Client: My target is an Rrf2 family transcriptional regulator from Pleomorphomonas: MKINAVTHGALRILMICGDGEAVTLPEMADRLGMPEARVIRSCNALARAGLLVGRRGRGGGYCLSRPAAEISVLSVIDLFEPEDDMRVCGRADARACENCPLAGACAQAYRAMRDELATITVADILIGHARPPALSSA

My starting design is an 89-residue minibinder: SREELIKRLREEMMKWRIKMKARYLKLFKEAMRKGRPDLMELLQQKVMDLQRAFRLILQAIAQANEELVNEIKREQDRAAEEVARLVAQ

How does it sit on the target?

Consultant: Every structure and binding outcome here is predicted, and none is measured. On the binder's first helix, K21 forms a salt bridge with target D124, while L25 and F28 rest against target I127. On its second helix, Q44 and V47 also meet I127, P37, M40 and E41 lie along the target loop from P132 to L135, and Q51 and R55 reach target E116. This design is the reference until a better one replaces it.

Client: Binder Q51 hydrogen-bonds to target E116 and T119, while L56 has no stable contact. Are Q to F at position 51 and L to A at position 56 together expected to enhance or reduce affinity?

Consultant: They are expected to reduce it, and no reliable bound arrangement emerges. Phenylalanine cannot make glutamine's hydrogen bonds, but either mutation could be responsible.

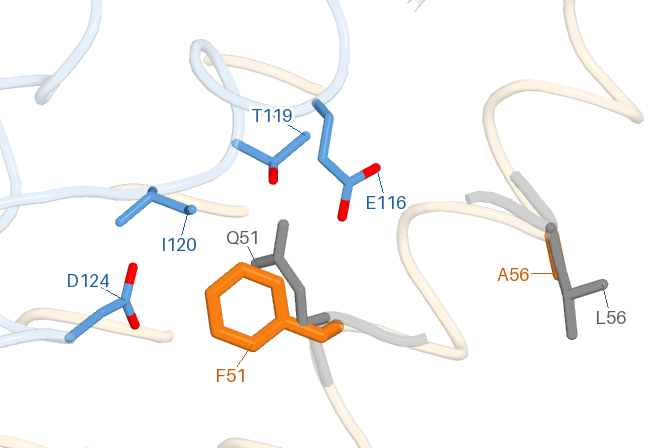
Q to F at position 51 and L to A at position 56 with target E116 and T119, showing old side chains in gray, new ones in orange and target residues in blue. Throughout, dashed lines are the polar contacts of just the one model drawn; the discussion ignores those that don't recur across predictions.

Client: Binder F28 rests on target I127 and A130. Would swapping the reference for the design with F to V at position 28 improve our hit?

Consultant: No, it's predicted to be a lateral change. Valine keeps I127 but loses A130. Binder M40 picks up A130, which may compensate, although it leaves target P133 and binder P37 leaves target A134.

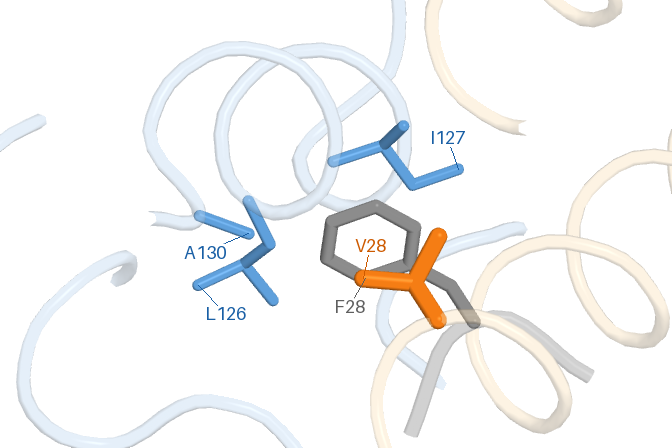
F to V at position 28, with target I127 and A130.

Client: Binder A22 only grazes target A69. Choose one label for A to V at position 22: beneficial, detrimental or neutral.

Consultant: Detrimental, and strongly so in the prediction. The binder has no convincing placement, perhaps because a branched side chain needs more room than this spot offers.

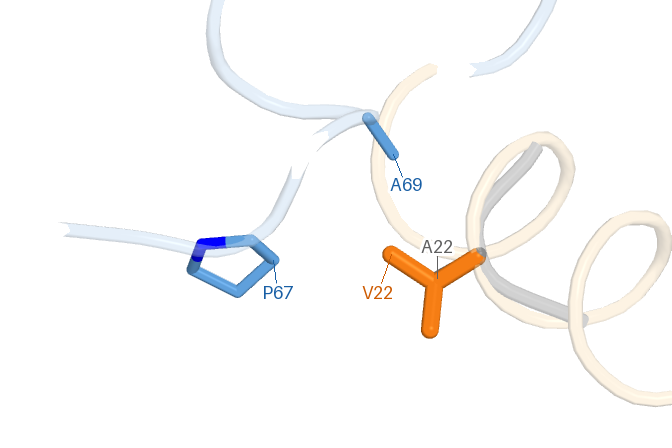
A to V at position 22, overlaid on the reference pose beside target P67 and A69.

Client: Binder L25 contacts target A123, L126 and I127, and P37 contacts target P132, A134 and L135. Tell me whether L to Y at position 25 with P to D at position 37 affects binding.

Consultant: It seems to: predicted binding weakens, and the docking is uncertain. Both mutations bring polar groups to nonpolar surfaces, but this pair cannot separate their effects.

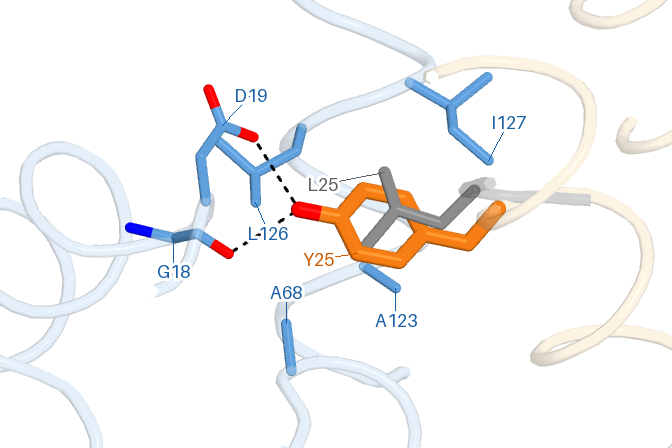
L to Y at position 25, with target A123, L126 and I127.

Client: Binder E41 lies against target L135. Is E to I at position 41 expected to enhance or reduce affinity?

Consultant: It is expected to reduce it sharply, with no dependable pose. Isoleucine would seem a reasonable partner for leucine, so the contacts don't explain this result.

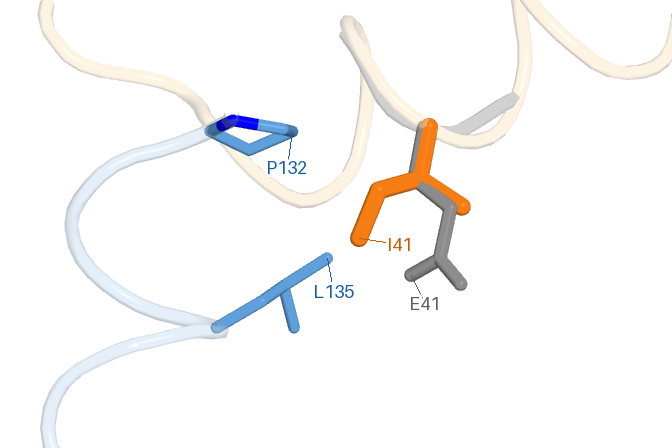
E to I at position 41, overlaid on the reference pose beside target P132 and L135.

Client: Binder V47 sits against target I127. Would adopting V to K at position 47 improve our hit?

Consultant: No, a large predicted setback. The complex has no clear arrangement. Lysine probably puts a charge where the two surfaces exclude water, which is costly beside a hydrophobic residue like I127.

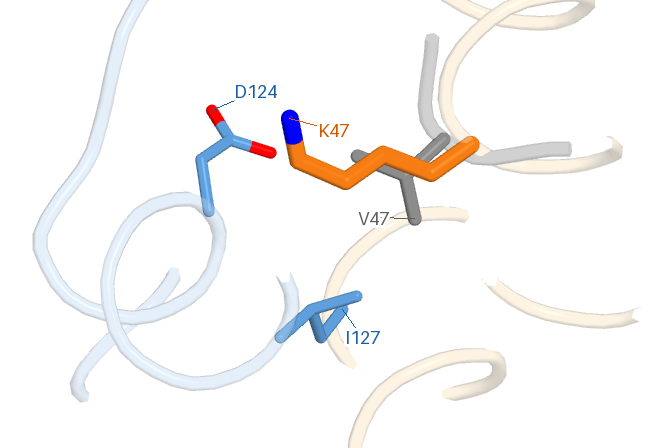
V to K at position 47, with target D124 and I127.

Client: How would you label A to W at position 22, where alanine just brushes target A69: beneficial, detrimental or neutral?

Consultant: Detrimental, by a wide predicted margin, and the binder cannot be placed reliably. Tryptophan is much bigger than valine, so crowding could explain both results.

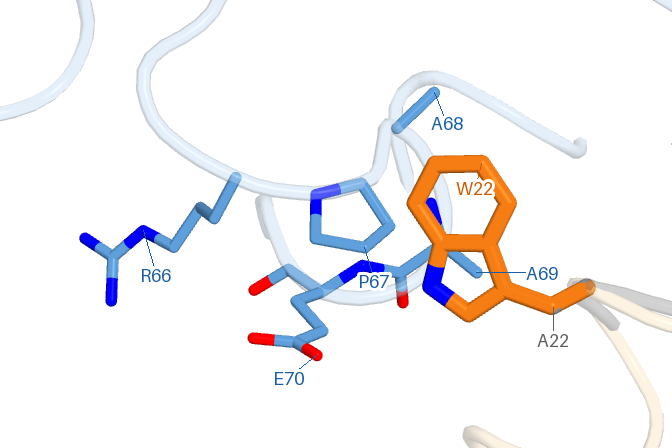
A to W at position 22, overlaid on the reference pose beside target R66 through E70.

Client: Binder L43 has no consistent target contact. Tell me whether L to I at position 43 affects binding.

Consultant: It seems to: predicted binding improves, and this design becomes the reference. I43 lightly touches target I127, while binder P37 loses target A134. Moving the branch nearer the backbone may improve the fit around I127, though so faint a contact is only a partial explanation.

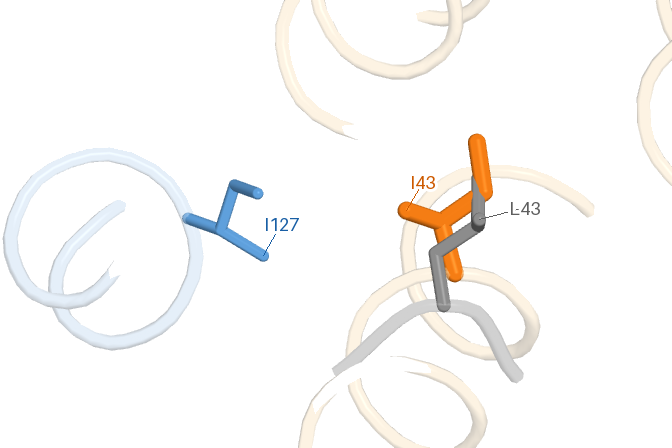
L to I at position 43, with target I127.

Client: Binder L25 still contacts target A123, L126 and I127. Is L to Y at position 25, alone, expected to enhance or reduce affinity?

Consultant: It is expected to reduce it greatly, leaving no trustworthy pose. Tyrosine is therefore unfavorable without any change at position 37. Its ring and hydroxyl probably fit this nonpolar patch poorly.

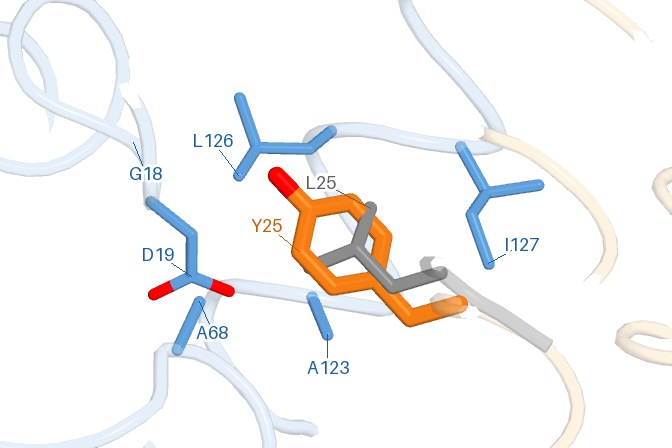
L to Y at position 25, with target G18, D19, A123, L126 and I127.

Client: Binder M40 lies on target P132 and P133, and I43 grazes target I127. Would switching to M to L at position 40 plus I to V at position 43 improve our hit?

Consultant: No, a predicted setback. V43 still grazes I127, but L40 has no lasting hold on the target. Methionine's flexible reach may matter, although the smaller valine could also contribute.

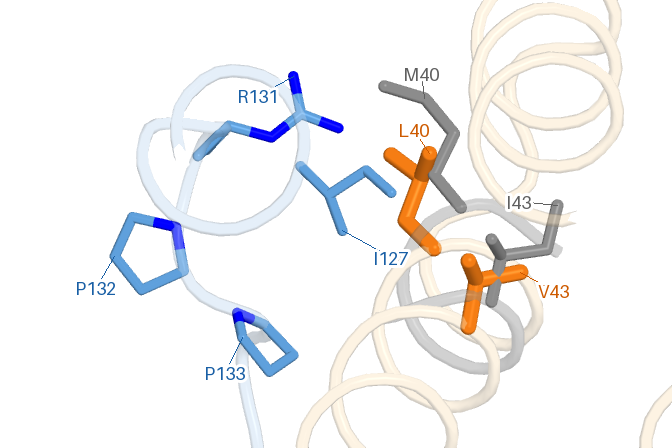
M to L at position 40 and I to V at position 43, with target I127, P132 and P133.

Client: Binder F28 covers target I127 and A130. Is F to D at position 28 beneficial, detrimental or neutral?

Consultant: Severely detrimental in the prediction, with no well-defined complex. Since valine is tolerated here, hydrophobic character seems to matter more than the aromatic ring.

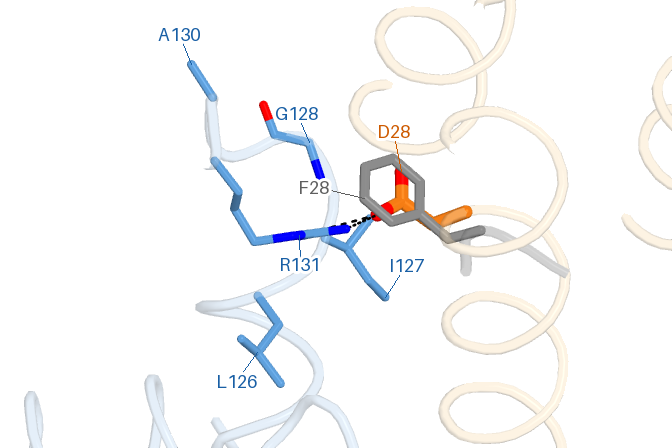
F to D at position 28, with target L126, I127 and A130.

Client: Tell me whether A to L at position 22, replacing the alanine that skims target A69, affects binding.

Consultant: It seems to: modelled binding weakens greatly, and the binder's placement is unresolved. Valine, tryptophan and leucine differ in shape but are all larger than alanine, which points to a lack of space.

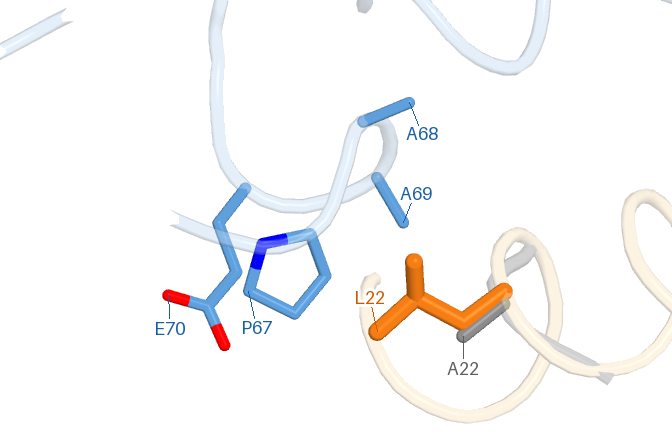
A to L at position 22, overlaid on the reference pose beside target P67 through E70.

Client: In the reference, binder P37 touches target P132. Is P to T at position 37 expected to enhance or reduce affinity?

Consultant: It is expected to do neither, so the reference stays. Threonine also touches P132, suggesting that this contact doesn't require proline's ring.

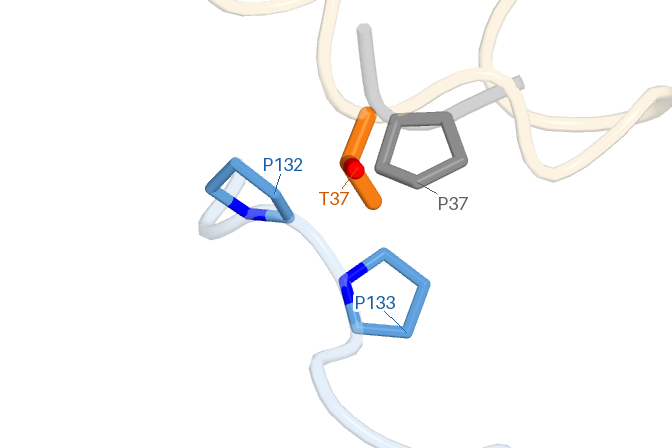
P to T at position 37, with target P132 and P133.

Client: Binder R55 forms a salt bridge with target E116. Would swapping in R to L at position 55 improve our hit?

Consultant: No, it's computed to be a setback. Leucine scarcely reaches E116 and cannot pair with its charge. Binder P37 gains a contact with target P133, apparently too little to replace the salt bridge.

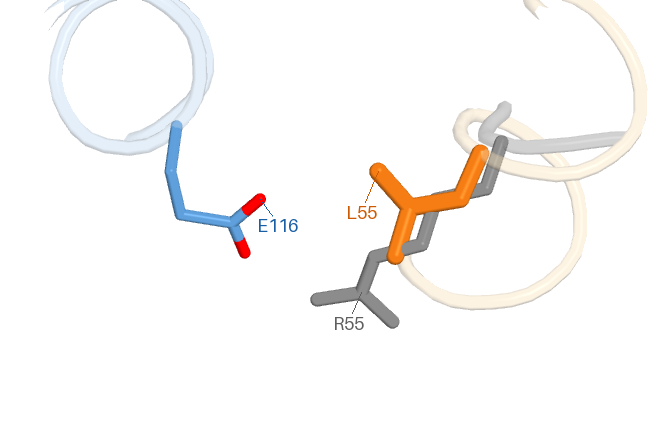
R to L at position 55, with target E116.

Client: Binder K21 hydrogen-bonds to the backbone of target T119 and lies against target D124, forming a salt bridge. Choose a label for K to S at position 21: beneficial, detrimental or neutral.

Consultant: Beneficial, as predicted, so this design, which keeps I43, becomes the reference. Serine hydrogen-bonds to D124, and binder R17 trades its packing against T119 for a salt bridge with D124. Binder V47 also gains contact with D124, and Q44 with target P132. The short side chain may let the helices settle closer while arginine takes over the charge pairing.

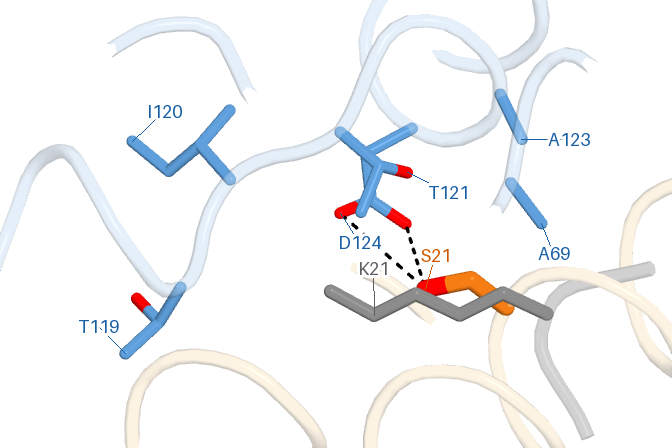
K to S at position 21, with target T119, T121 and D124.

Client: Binder M40 now rests on target P132. Tell me whether M to W at position 40 affects binding.

Consultant: It seems to: predicted binding is much weaker, with no credible docking. A bulky, rigid ring may be unable to follow the target loop as methionine does.

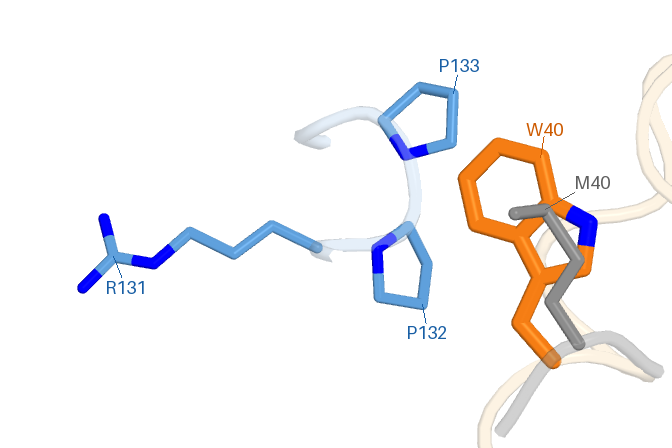
M to W at position 40, overlaid on the reference pose beside target R131, P132 and P133.

Client: Binder F54 contacts target T119, while D77, on the binder's third helix, has no regular target partner. Are F to S at position 54 and D to N at position 77 together expected to enhance or reduce affinity?

Consultant: They are expected to enhance it, and both are carried forward. S54 still contacts T119, and N77 has no stable contact. Binder M13 and R17 gain packing against T119 and S21 gains a hydrogen bond to target T121, while binder Q51 loses its bond to target E116. Removing the ring may make room for the first helix around T119, but neither mutation is assessed alone.

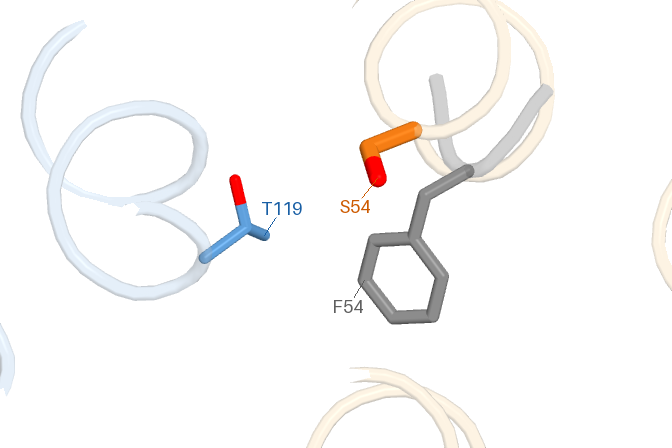
F to S at position 54, with target T119.

Client: Which design ranks best overall?

Consultant: The one combining K to S at position 21, L to I at position 43, F to S at position 54 and D to N at position 77. It is predicted to bind far better than the start, with a confidently modelled interface.

Its sequence is: SREELIKRLREEMMKWRIKMSARYLKLFKEAMRKGRPDLMELIQQKVMDLQRASRLILQAIAQANEELVNEIKREQNRAAEEVARLVAQ

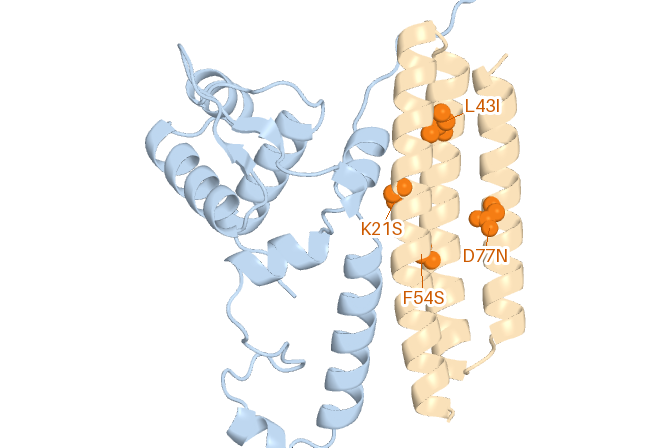
The whole final complex, with the target in pale blue, the binder in pale orange and side chains that differ from the start as orange spheres.

Client: What does this target want from a binder?

Consultant: The predictions favor a hydrophobic surround for target I127, built from binder L25, F28 and V47, with isoleucine at position 43. Valine also serves at position 28. Binder Q44 hydrogen-bonds to the backbone of target I127 and A130, though no mutation tests it. Against the target's proline-rich loop, they favor flexible M40 and retaining E41, while position 37 accepts proline or threonine.

The target's acidic residues are met by binder arginines: R10 pairs with D115, R55 with E116 and R17 with D124. A small hydrogen-bonding serine is favored at position 21, as is S54 together with N77.

The predictions argue against enlarging binder A22, putting tyrosine at position 25 or tryptophan at 40, placing charge at 28 or 47, and giving up the salt bridge at 55.